A binder for this site on the nodulation protein NolA from Actinomycetes faces a mixed chemical problem. The surface is largely helical, and its leucines and valines lie among arginines, acidic side chains and exposed backbone. An antibody Fv must cover the nonpolar patches without leaving polar groups buried and unpaired.

The target sequence, possibly a single domain of the protein, is: MEQPEEPRWSIGELASATGVTVRALHHYDSIGLLHASGRTAAGHRRYTEPDLRRLYSIRTLRSLGVPLAEIAPVLDQAD

The starting Fv is: VH: QVQLQESGPGLVAPSQSLSITCTVSGFSLTSYIVNWVRQPPGKGLEWLGMILLSGTTNYNSALKSRLSISKDNSKSQVFLKMNSLHTDDTARYYCARLLLGNPAYWGQGTTVTVSS VL: DIVLTQSPASLSASVGETVTITCRASGNIDNHLAWYQQKQGKSPQLLVYYASFLADGVPSRFSGSGSGTQYSLKINSLQPDDFGSYYCQHIGSEFTFGGGTKLEIK

Modelled complex:
């Protein structure tokens, strides 16, 4: 089954749309909290709707006062 | 399978305290945040607070002076205590494991009536 | 700190109609808004998150829209299973629910 076409964002587009800084997105990548699901042929990060959903969840947990170290365990739980 | 079940007193007098226990199964309290939500009869949902993995709590600011949430990870139990009850505290009380943007798991809720 | 005001508080509609429910936030919430459905006697279920994304398994006749302080849930071609209560929700420093909209069959 082919994957349906999804909206994709550059790191700058994602930052602009969500209010999360590019620096924060790089930091999340560096600590394994949020990776871009795709790349262009030139190697530039491309974010998908699942990536946006995860970023939304990260931002929401941060606003509730959840420490950064607790966020990945909460989001990565599979039941 | 993931389950949450609330157990509370049913009827409580005004000015007394409410204690409700949420017993969870199918997941560990060291891995998930648990929320408390109530719904007065015929009315909407009101968030009460949550307890983080670490045991740190966050409360509805309008109610925080009367609320205490705690847990016992080894017994798989989360506790809600509310002091100085009013008749307006009559509601169905839920514990819930809410995954942001994903399926939520709610208990069936327990009704607490605050009346003389 | 954010207050969510839903309108209307109740709404009667027939199967096959299209309805729109609104949610106004007391301040800019940057699309951090979800919609829940609660059927009589059941626990709430997530319909929409981040203002416009459908939760898994939600029919495409549901759609969310809005930005800033103004948000809407639209239900096209109402089905019998759609009647119940609808709540908007914001998560900031606290979880906040709107007052609810009861959707009744006409």
């Amino acid at each position: 089954m082919e994957q349906p076409e999804e909206p994709r964002w550059s790191i700058g587009e994602l930052a602009s749309a969500t209010g999360v800084t590019v620096r924060a997105l790089h930091h999340y990548d560096s600590i394994g909290l949020l990776h871009a699901s795709g790349r262009t042929a030139a190697g530039h990060r491309r974010y998908t709707e699942p990536d946006l959903r995860r970023l939304y969840s990260i931002r929401t947990l941060r606003s509730l006062g959840v420490p950064l170290a607790e966020i990945a365990p909460v989001l990565d739980q599979a039941d | 399978q993931v389950q949450l079940q609330e157990s509370g007193p049913g009827l409580v007098a005004p000015s007394q305290s409410l204690s409700i226990t949420c017993t969870v199964s199918g997941f560990s309290l060291t891995s998930y945040i648990v929320n408390w939500v109530r719904q007065p009869p015929g009315k909407g949902l009101e968030w009460l607070g949550m307890i983080l993995l670490s045991g740190t709590t966050n409360y509805n600011s309008a109610l925080k002076s009367r609320l205490s949430i705690s847990k016992d990870n080894s017994k798989s139990q989360v506790f809600l205590k509310m002091n100085s009850l009013h008749t307006d505290d009559t509601a169905r009380y839920y514990c819930a494991r809410l995954l942001l943007g994903n399926p939520a798991y709610w208990g069936q809720g327990t009704t607490v009536t605050v009346s003389s | 700190d954010i207050v969510l005001t839903q309108s209307p508080a109740s709404l009667s509609a027939s199967v096959g109609e299209t309805v729109t429910i609104t949610c106004r936030a007391s301040g800019n919430i940057d699309n951090h808004l979800a919609w829940y459905q609660q059927k009589q006697g059941k626990s709430p279920q997530l319909l929409v998150y981040y203002a416009s994304f459908l939760a898994d398994g939600v029919p495409s006749r549901f759609s969310g829209s809005g930005s800033g302080t103004q948000y809407s849930l639209k239900i096209n071609s109402l089905q019998p299973d759609d009647f119940g209560s609808y709540y908007c929700q914001h998560i900031g420093s606290e979880f906040t629910f709107g007052g609810g909209t009861k959707l009744e069959i006409k």

All structures and binding effects described here are predicted rather than measured. Numbering is sequential along each chain. Binder residues are marked heavy or light, and unmarked residues belong to the target. Each round modifies the current lead, initially the starting Fv.

## Round 1

The sequence containing heavy Arg97Tyr + heavy Gly101Asn + light Asp56Gly is predicted to bind more loosely. No reliable pose emerges. Of the three original residues, only heavy Arg97 has a steady contact, a salt bridge to Asp79. Tyrosine cannot supply that charge, a plausible but unisolated cause.

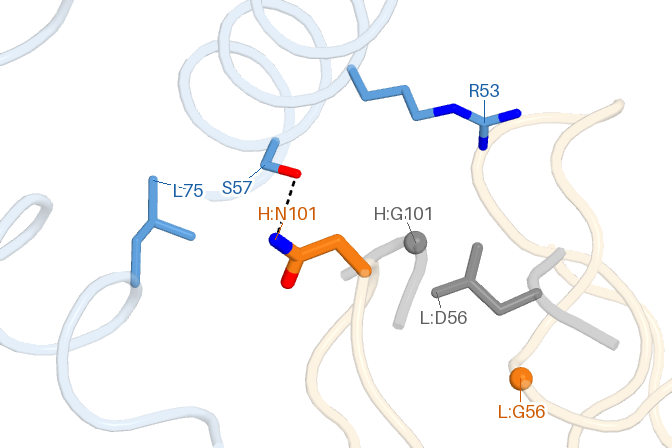
Heavy Gly101Asn and light Asp56Gly are shown with Arg53, Ser57 and Leu75, with old side chains gray, new ones orange and target residues blue. These views use one predicted model apiece and draw its polar contacts as dashes; the text goes by what most predictions agree on, which may be fewer bonds.

## Round 2

The binder bearing heavy Ser31Gly + heavy Ser54Asp + heavy Leu99Ile is expected to engage the target less tightly than the current lead. Its pose is also uncertain. In the lead, heavy Ser31 touches Gln77, heavy Leu99 grazes Val74, and heavy Ser54 hydrogen-bonds to Glu70, which an aspartate might repel.

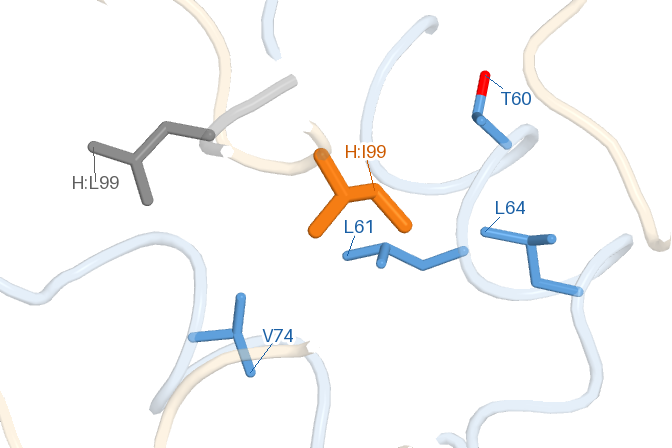
Heavy Leu99Ile, superposed on the earlier pose, is shown with Thr60, Leu61, Leu64 and Val74.

## Round 3

Per the model, heavy Leu100Gln probably leaves affinity about the same. The leucine, in CDR-H3, rests against Ser57, Thr60 and Leu61, whereas glutamine only brushes Ser57 and Leu75. Heavy Tyr32 also loses its hydrogen bond to Asp79. These losses do not explain the neutral outcome, and the lead is unchanged.

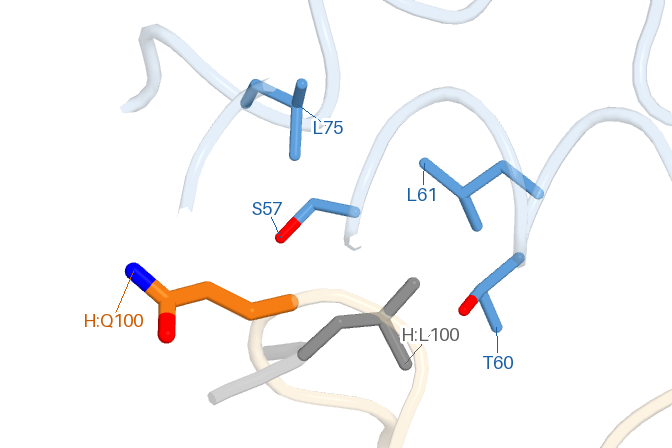
Heavy Leu100Gln is shown with Ser57, Thr60, Leu61 and Leu75.

## Round 4

In this model, heavy Gly101Ala + light His32Tyr + light Gly92Ser appears to leave the binder better at binding. Where glycine had no steady contact, heavy Ala101 meets Ser57, Thr60 and Leu61, partly taking over from heavy Leu100. Light Tyr32 retains histidine's packing on Tyr56 and Arg59 and adds a hydrogen bond to the Thr18 backbone. Light Ser92 keeps the backbone bond to Ser63 and gains one to Leu64. Any of these may contribute, and all three substitutions are carried forward.

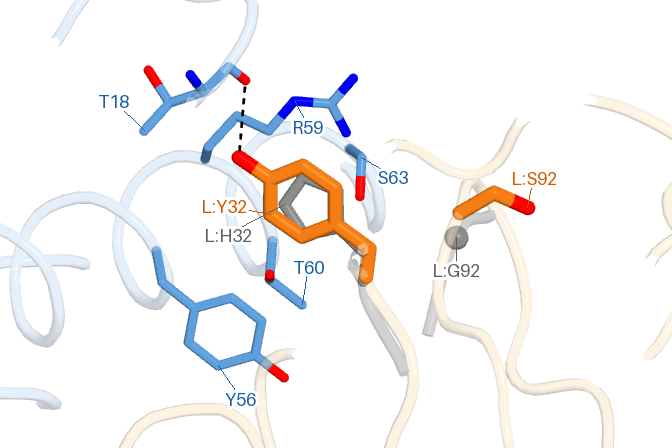
Light His32Tyr and light Gly92Ser are shown with Thr18, Tyr56, Arg59, Thr60 and Ser63.

## Round 5

Predicted binding with heavy Ser31Val + light Phe53Ser + light Ser92Ala worsens greatly. No dependable pose remains. Serine probably cannot replace the light Phe53 ring against Glu49, Leu52 and Arg53, but the changes beside Gln77 (heavy 31) and Ser63 and Leu64 (light 92) may share responsibility.

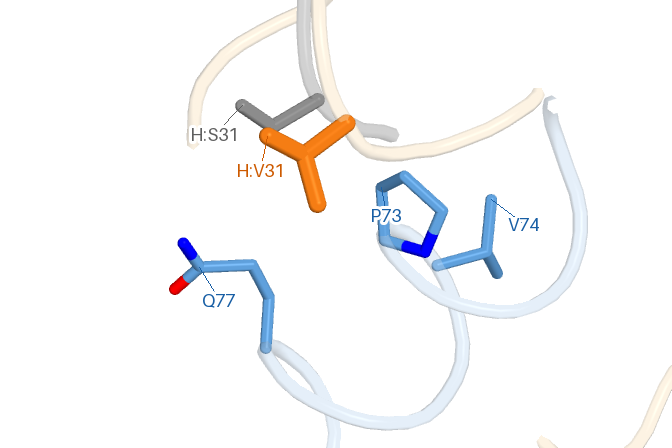
Heavy Ser31Val is shown with Pro73, Val74 and Gln77.

## Round 6

The sequence containing heavy Leu53Met + heavy Leu99Phe is modelled as binding more loosely. Heavy Leu53, in CDR-H2, lies against Glu70 and Val74 and bonds to Glu70 through its backbone; methionine contacts Val66 instead. Heavy Phe99 loses leucine's contact with Asp79. Either loss could matter.

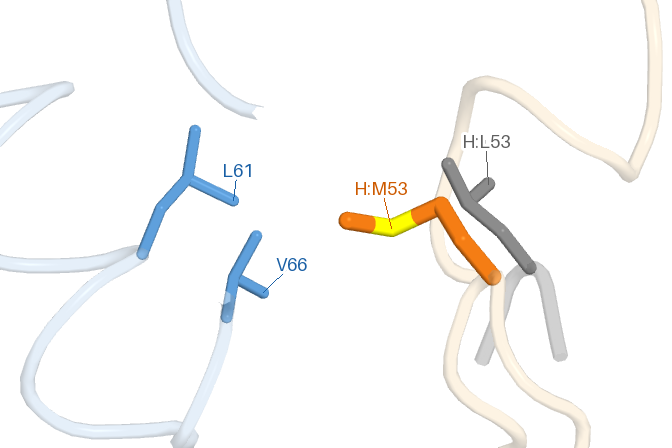
Heavy Leu53Met is shown with Leu61 and Val66, with the old binder superposed on the new pose.

## Round 7

The binder bearing heavy Ala101Leu + light Phe95Ala is predicted to engage less tightly than the current lead. The pose shifts, and heavy Leu101 merely grazes Ser57 and Ala78, perhaps fitting poorly where alanine sat. Light Ala95 also gives up phenylalanine's nonpolar contact with Leu64.

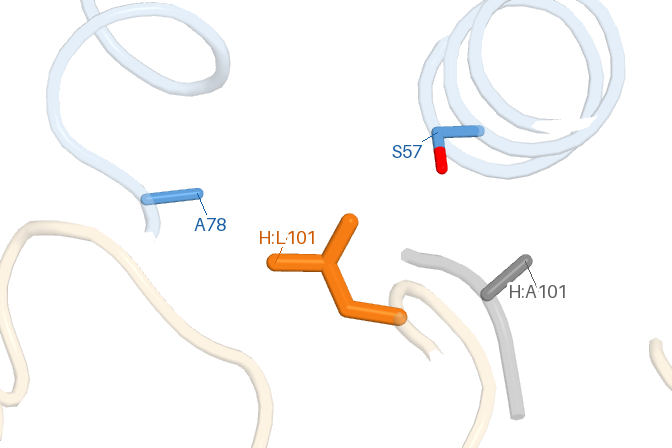
Heavy Ala101Leu is shown with Ser57 and Ala78, with the old binder superposed on the new pose.

## Round 8

Per the model, light Phe53Leu probably lowers affinity. Leucine scarcely reaches Glu49, Leu52 and Arg53, and light Tyr50 loses contact with Leu52. This lone substitution suggests that the shape of the phenyl ring matters beyond hydrophobicity.

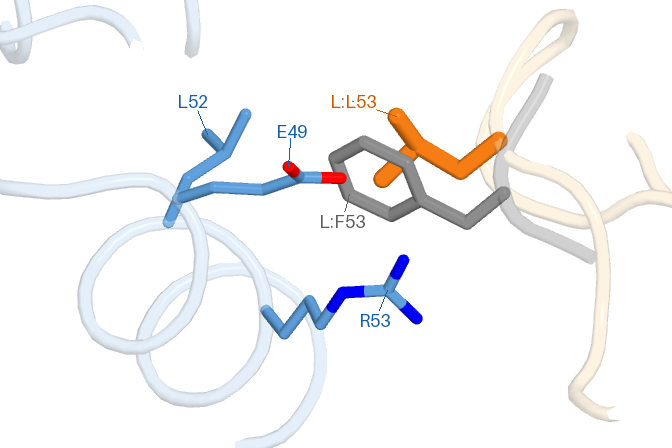
Light Phe53Leu is shown with Glu49, Leu52 and Arg53.

## Round 9

In this model, heavy Leu100Ile + light Tyr50Trp appears to leave the binder worse at binding. Heavy residue 100 moves from Leu75 to Ser57 and Leu61. Light Trp50 adds Thr18, Val20, Leu55 and Arg59 to tyrosine's packing partners but lacks its hydrogen bond to the Ala17 backbone. The pose shifts and the heavy chain loses contacts with Gln77 and Val66, which may outweigh the local gains.

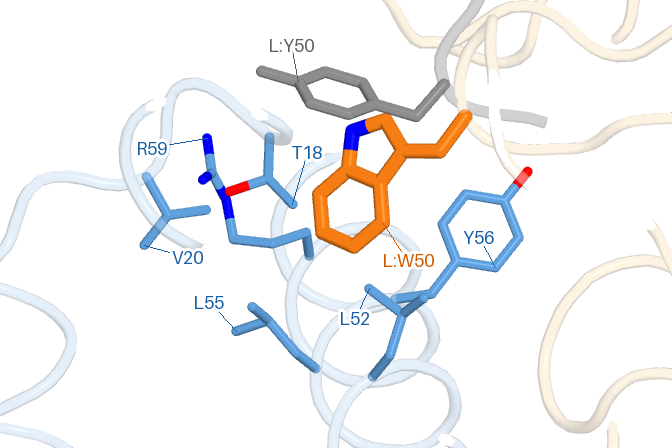
Light Tyr50Trp is shown with Thr18, Val20, Leu52, Leu55, Tyr56 and Arg59, with the old binder superposed on the new pose.

## Round 10

Computed binding with heavy Tyr32Leu + light Tyr49His worsens. Heavy Leu32 retains neither tyrosine's packing on Gln77 nor its bond to the Ala78 backbone. Light Tyr49, a framework residue, covers Arg53 and Tyr56, whereas histidine only skims Arg53. The salt bridge from heavy Arg97 to Asp79 also disappears, so the cost may be distributed.

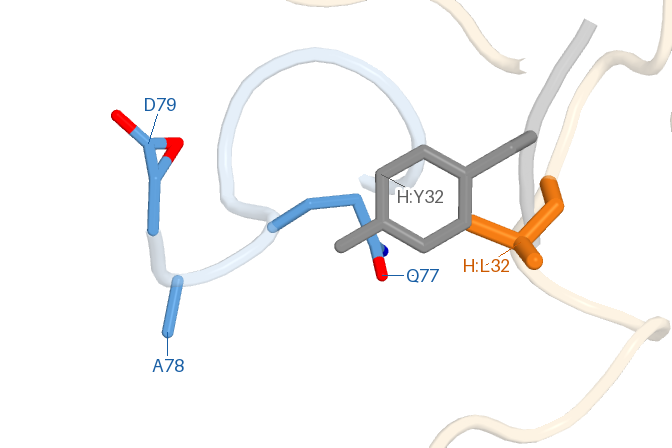
Heavy Tyr32Leu is shown with Gln77, Ala78 and Asp79.

## Round 11

The sequence containing heavy Ser31Asn is predicted to bind more tightly. Both residues touch Gln77 from CDR-H1, and light Tyr50 loses contact with Leu52, so the contacts do not explain the gain. An amide may simply suit the neighboring glutamine. This variant becomes the current lead.

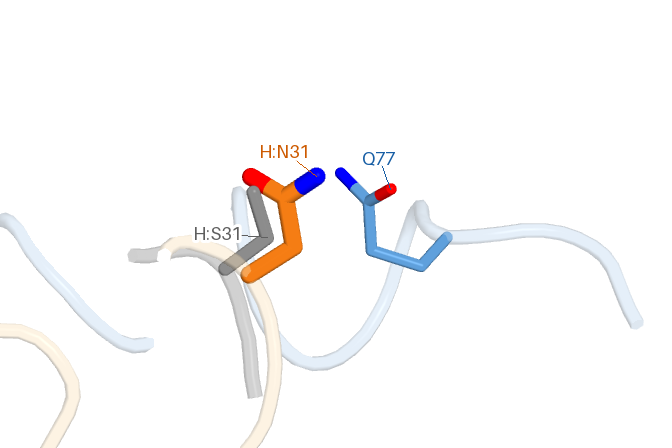
Heavy Ser31Asn is shown with Gln77.

## Round 12

The binder bearing light Asn31Gly + light Phe53Leu is expected to engage less tightly than the current lead. Glycine removes both packing and a hydrogen bond with Tyr56, while light Leu53 keeps Arg53 but loses Glu49. The leucine was already unfavorable alone, so the cost of glycine remains unresolved.

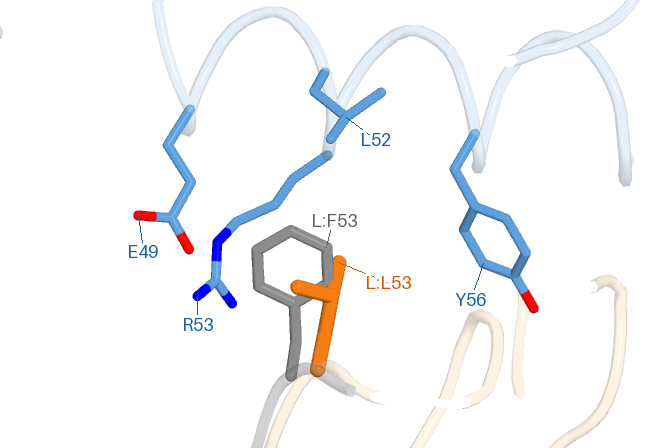
Light Phe53Leu is shown with Glu49, Leu52, Arg53 and Tyr56.

## Round 13

Per the model, heavy Leu53Thr probably lowers affinity sharply. The shorter, more polar threonine loses Glu70 and hardly reaches Val74. Heavy Ile33 also leaves Val74, and heavy Ser54 loses its backbone bond to Glu70. Leucine thus seems to seat its neighbors as well as itself.

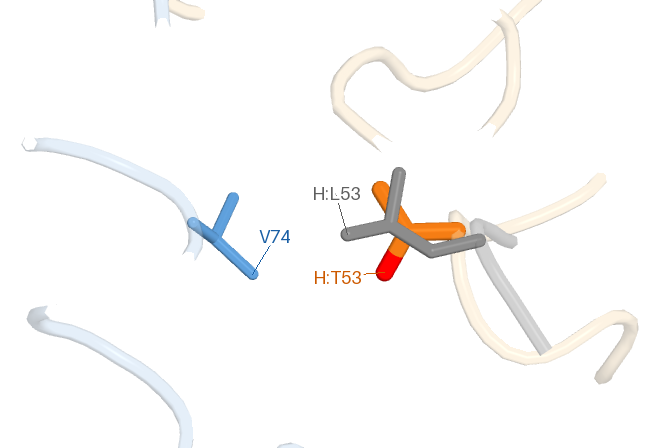
Heavy Leu53Thr is shown with Val74, with the old binder superposed on the new pose.

## Round 14

In this model, heavy Leu53Asn + heavy Ala101Ile + light Tyr50Arg appears to leave the binder far worse at binding. Heavy Asn53 only brushes Glu70, Pro73 and Val74, and heavy Ile101 trades alanine's partners for Arg53. Light Arg50 keeps Tyr56 and bonds to the Ala17 backbone, but forfeits tyrosine's packing on Arg53 and hydrogen bonds to Ser57. Each change is a plausible contributor.

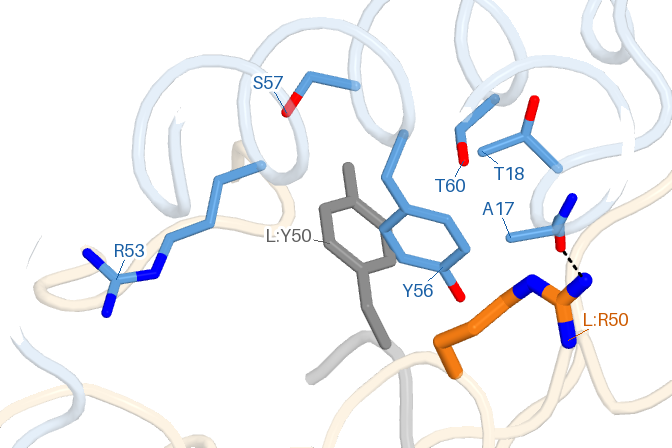
Light Tyr50Arg is shown with Ala17, Thr18, Arg53, Tyr56, Ser57 and Thr60.

## Round 15

Predicted binding with light Ile91Ser + light Ser93Arg improves. In CDR-L3, light Ser91 keeps isoleucine's contact with Leu64 but loses Thr60, while light Arg93, like serine before it, only grazes Ser63 and Leu64. The contacts offer no clear explanation, and neither substitution is tested alone. Both enter the current lead.

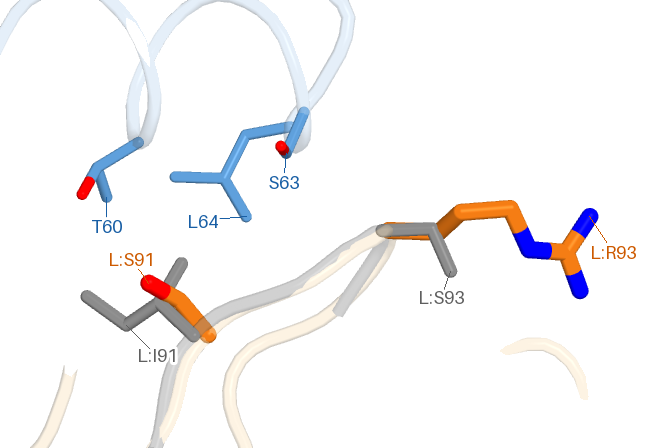
Light Ile91Ser and light Ser93Arg are shown with Thr60, Ser63 and Leu64.

## Round 16

The sequence containing heavy Leu99Tyr + heavy Ala101Trp + light Phe53Trp is modelled as binding far more loosely. Heavy Tyr99 meets Asp79 more fully than leucine did, and heavy Trp101 retains alanine's partners, but light Trp53 loses Glu49 and Leu52. Light Asn31 and light Tyr32 lose their bonds to Tyr56 and Thr18, respectively, suggesting that the added bulk disturbs the light chain's fit.

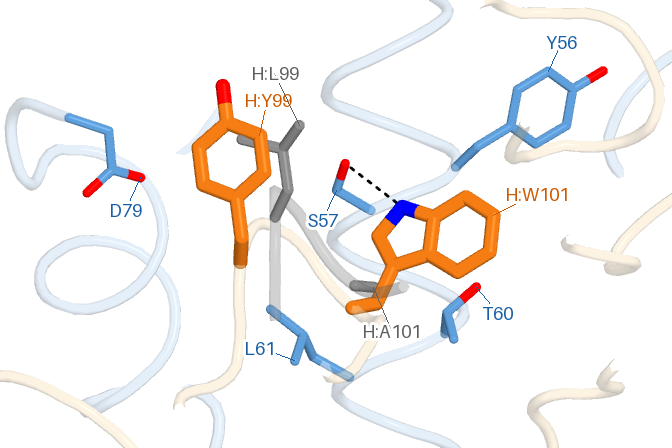
Heavy Ala101Trp and heavy Leu99Tyr are shown with Tyr56, Ser57, Thr60, Leu61 and Asp79.

## What the predictions favor

The best design is the round 15 lead, carrying heavy Ser31Asn + heavy Gly101Ala + light His32Tyr + light Ile91Ser + light Gly92Ser + light Ser93Arg. It has a confidently modelled interface and is predicted to bind far better than the starting Fv.

Its sequence is: VH: QVQLQESGPGLVAPSQSLSITCTVSGFSLTNYIVNWVRQPPGKGLEWLGMILLSGTTNYNSALKSRLSISKDNSKSQVFLKMNSLHTDDTARYYCARLLLANPAYWGQGTTVTVSS VL: DIVLTQSPASLSASVGETVTITCRASGNIDNYLAWYQQKQGKSPQLLVYYASFLADGVPSRFSGSGSGTQYSLKINSLQPDDFGSYYCQHSSREFTFGGGTKLEIK

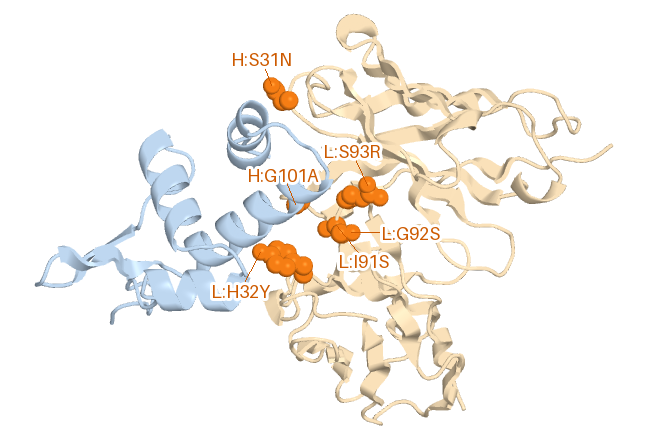
The final complex shows the target in pale blue, the binder in pale orange and the side chains that differ from the start as orange spheres.

Single substitutions give the firmest guidance. The predictions favor leucine at heavy 53 against Glu70 and Val74, phenylalanine at light 53 across Glu49, Leu52 and Arg53, and asparagine at heavy 31 beside Gln77. Heavy 100 tolerates glutamine.

Combined substitutions support a more tentative picture. The heavy chain appears to need a small side chain at 101 against Ser57, Thr60 and Leu61, a hydrogen-bonding serine at 54 for Glu70, and Tyr32 and Arg97 for the stretch from Gln77 to Asp79. On the light chain, tyrosines at 32, 49 and 50 cover the helical face from Arg53 to Arg59, while serines at 91 and 92 and phenylalanine at 95 meet Leu64, with arginine at 93 nearby.

The predictions discourage short polar residues at heavy 53, bulk at heavy 101, an acid facing Glu70, and removal of the charge paired with Asp79. Larger aromatics are no general remedy, since added local packing can accompany lost contacts elsewhere.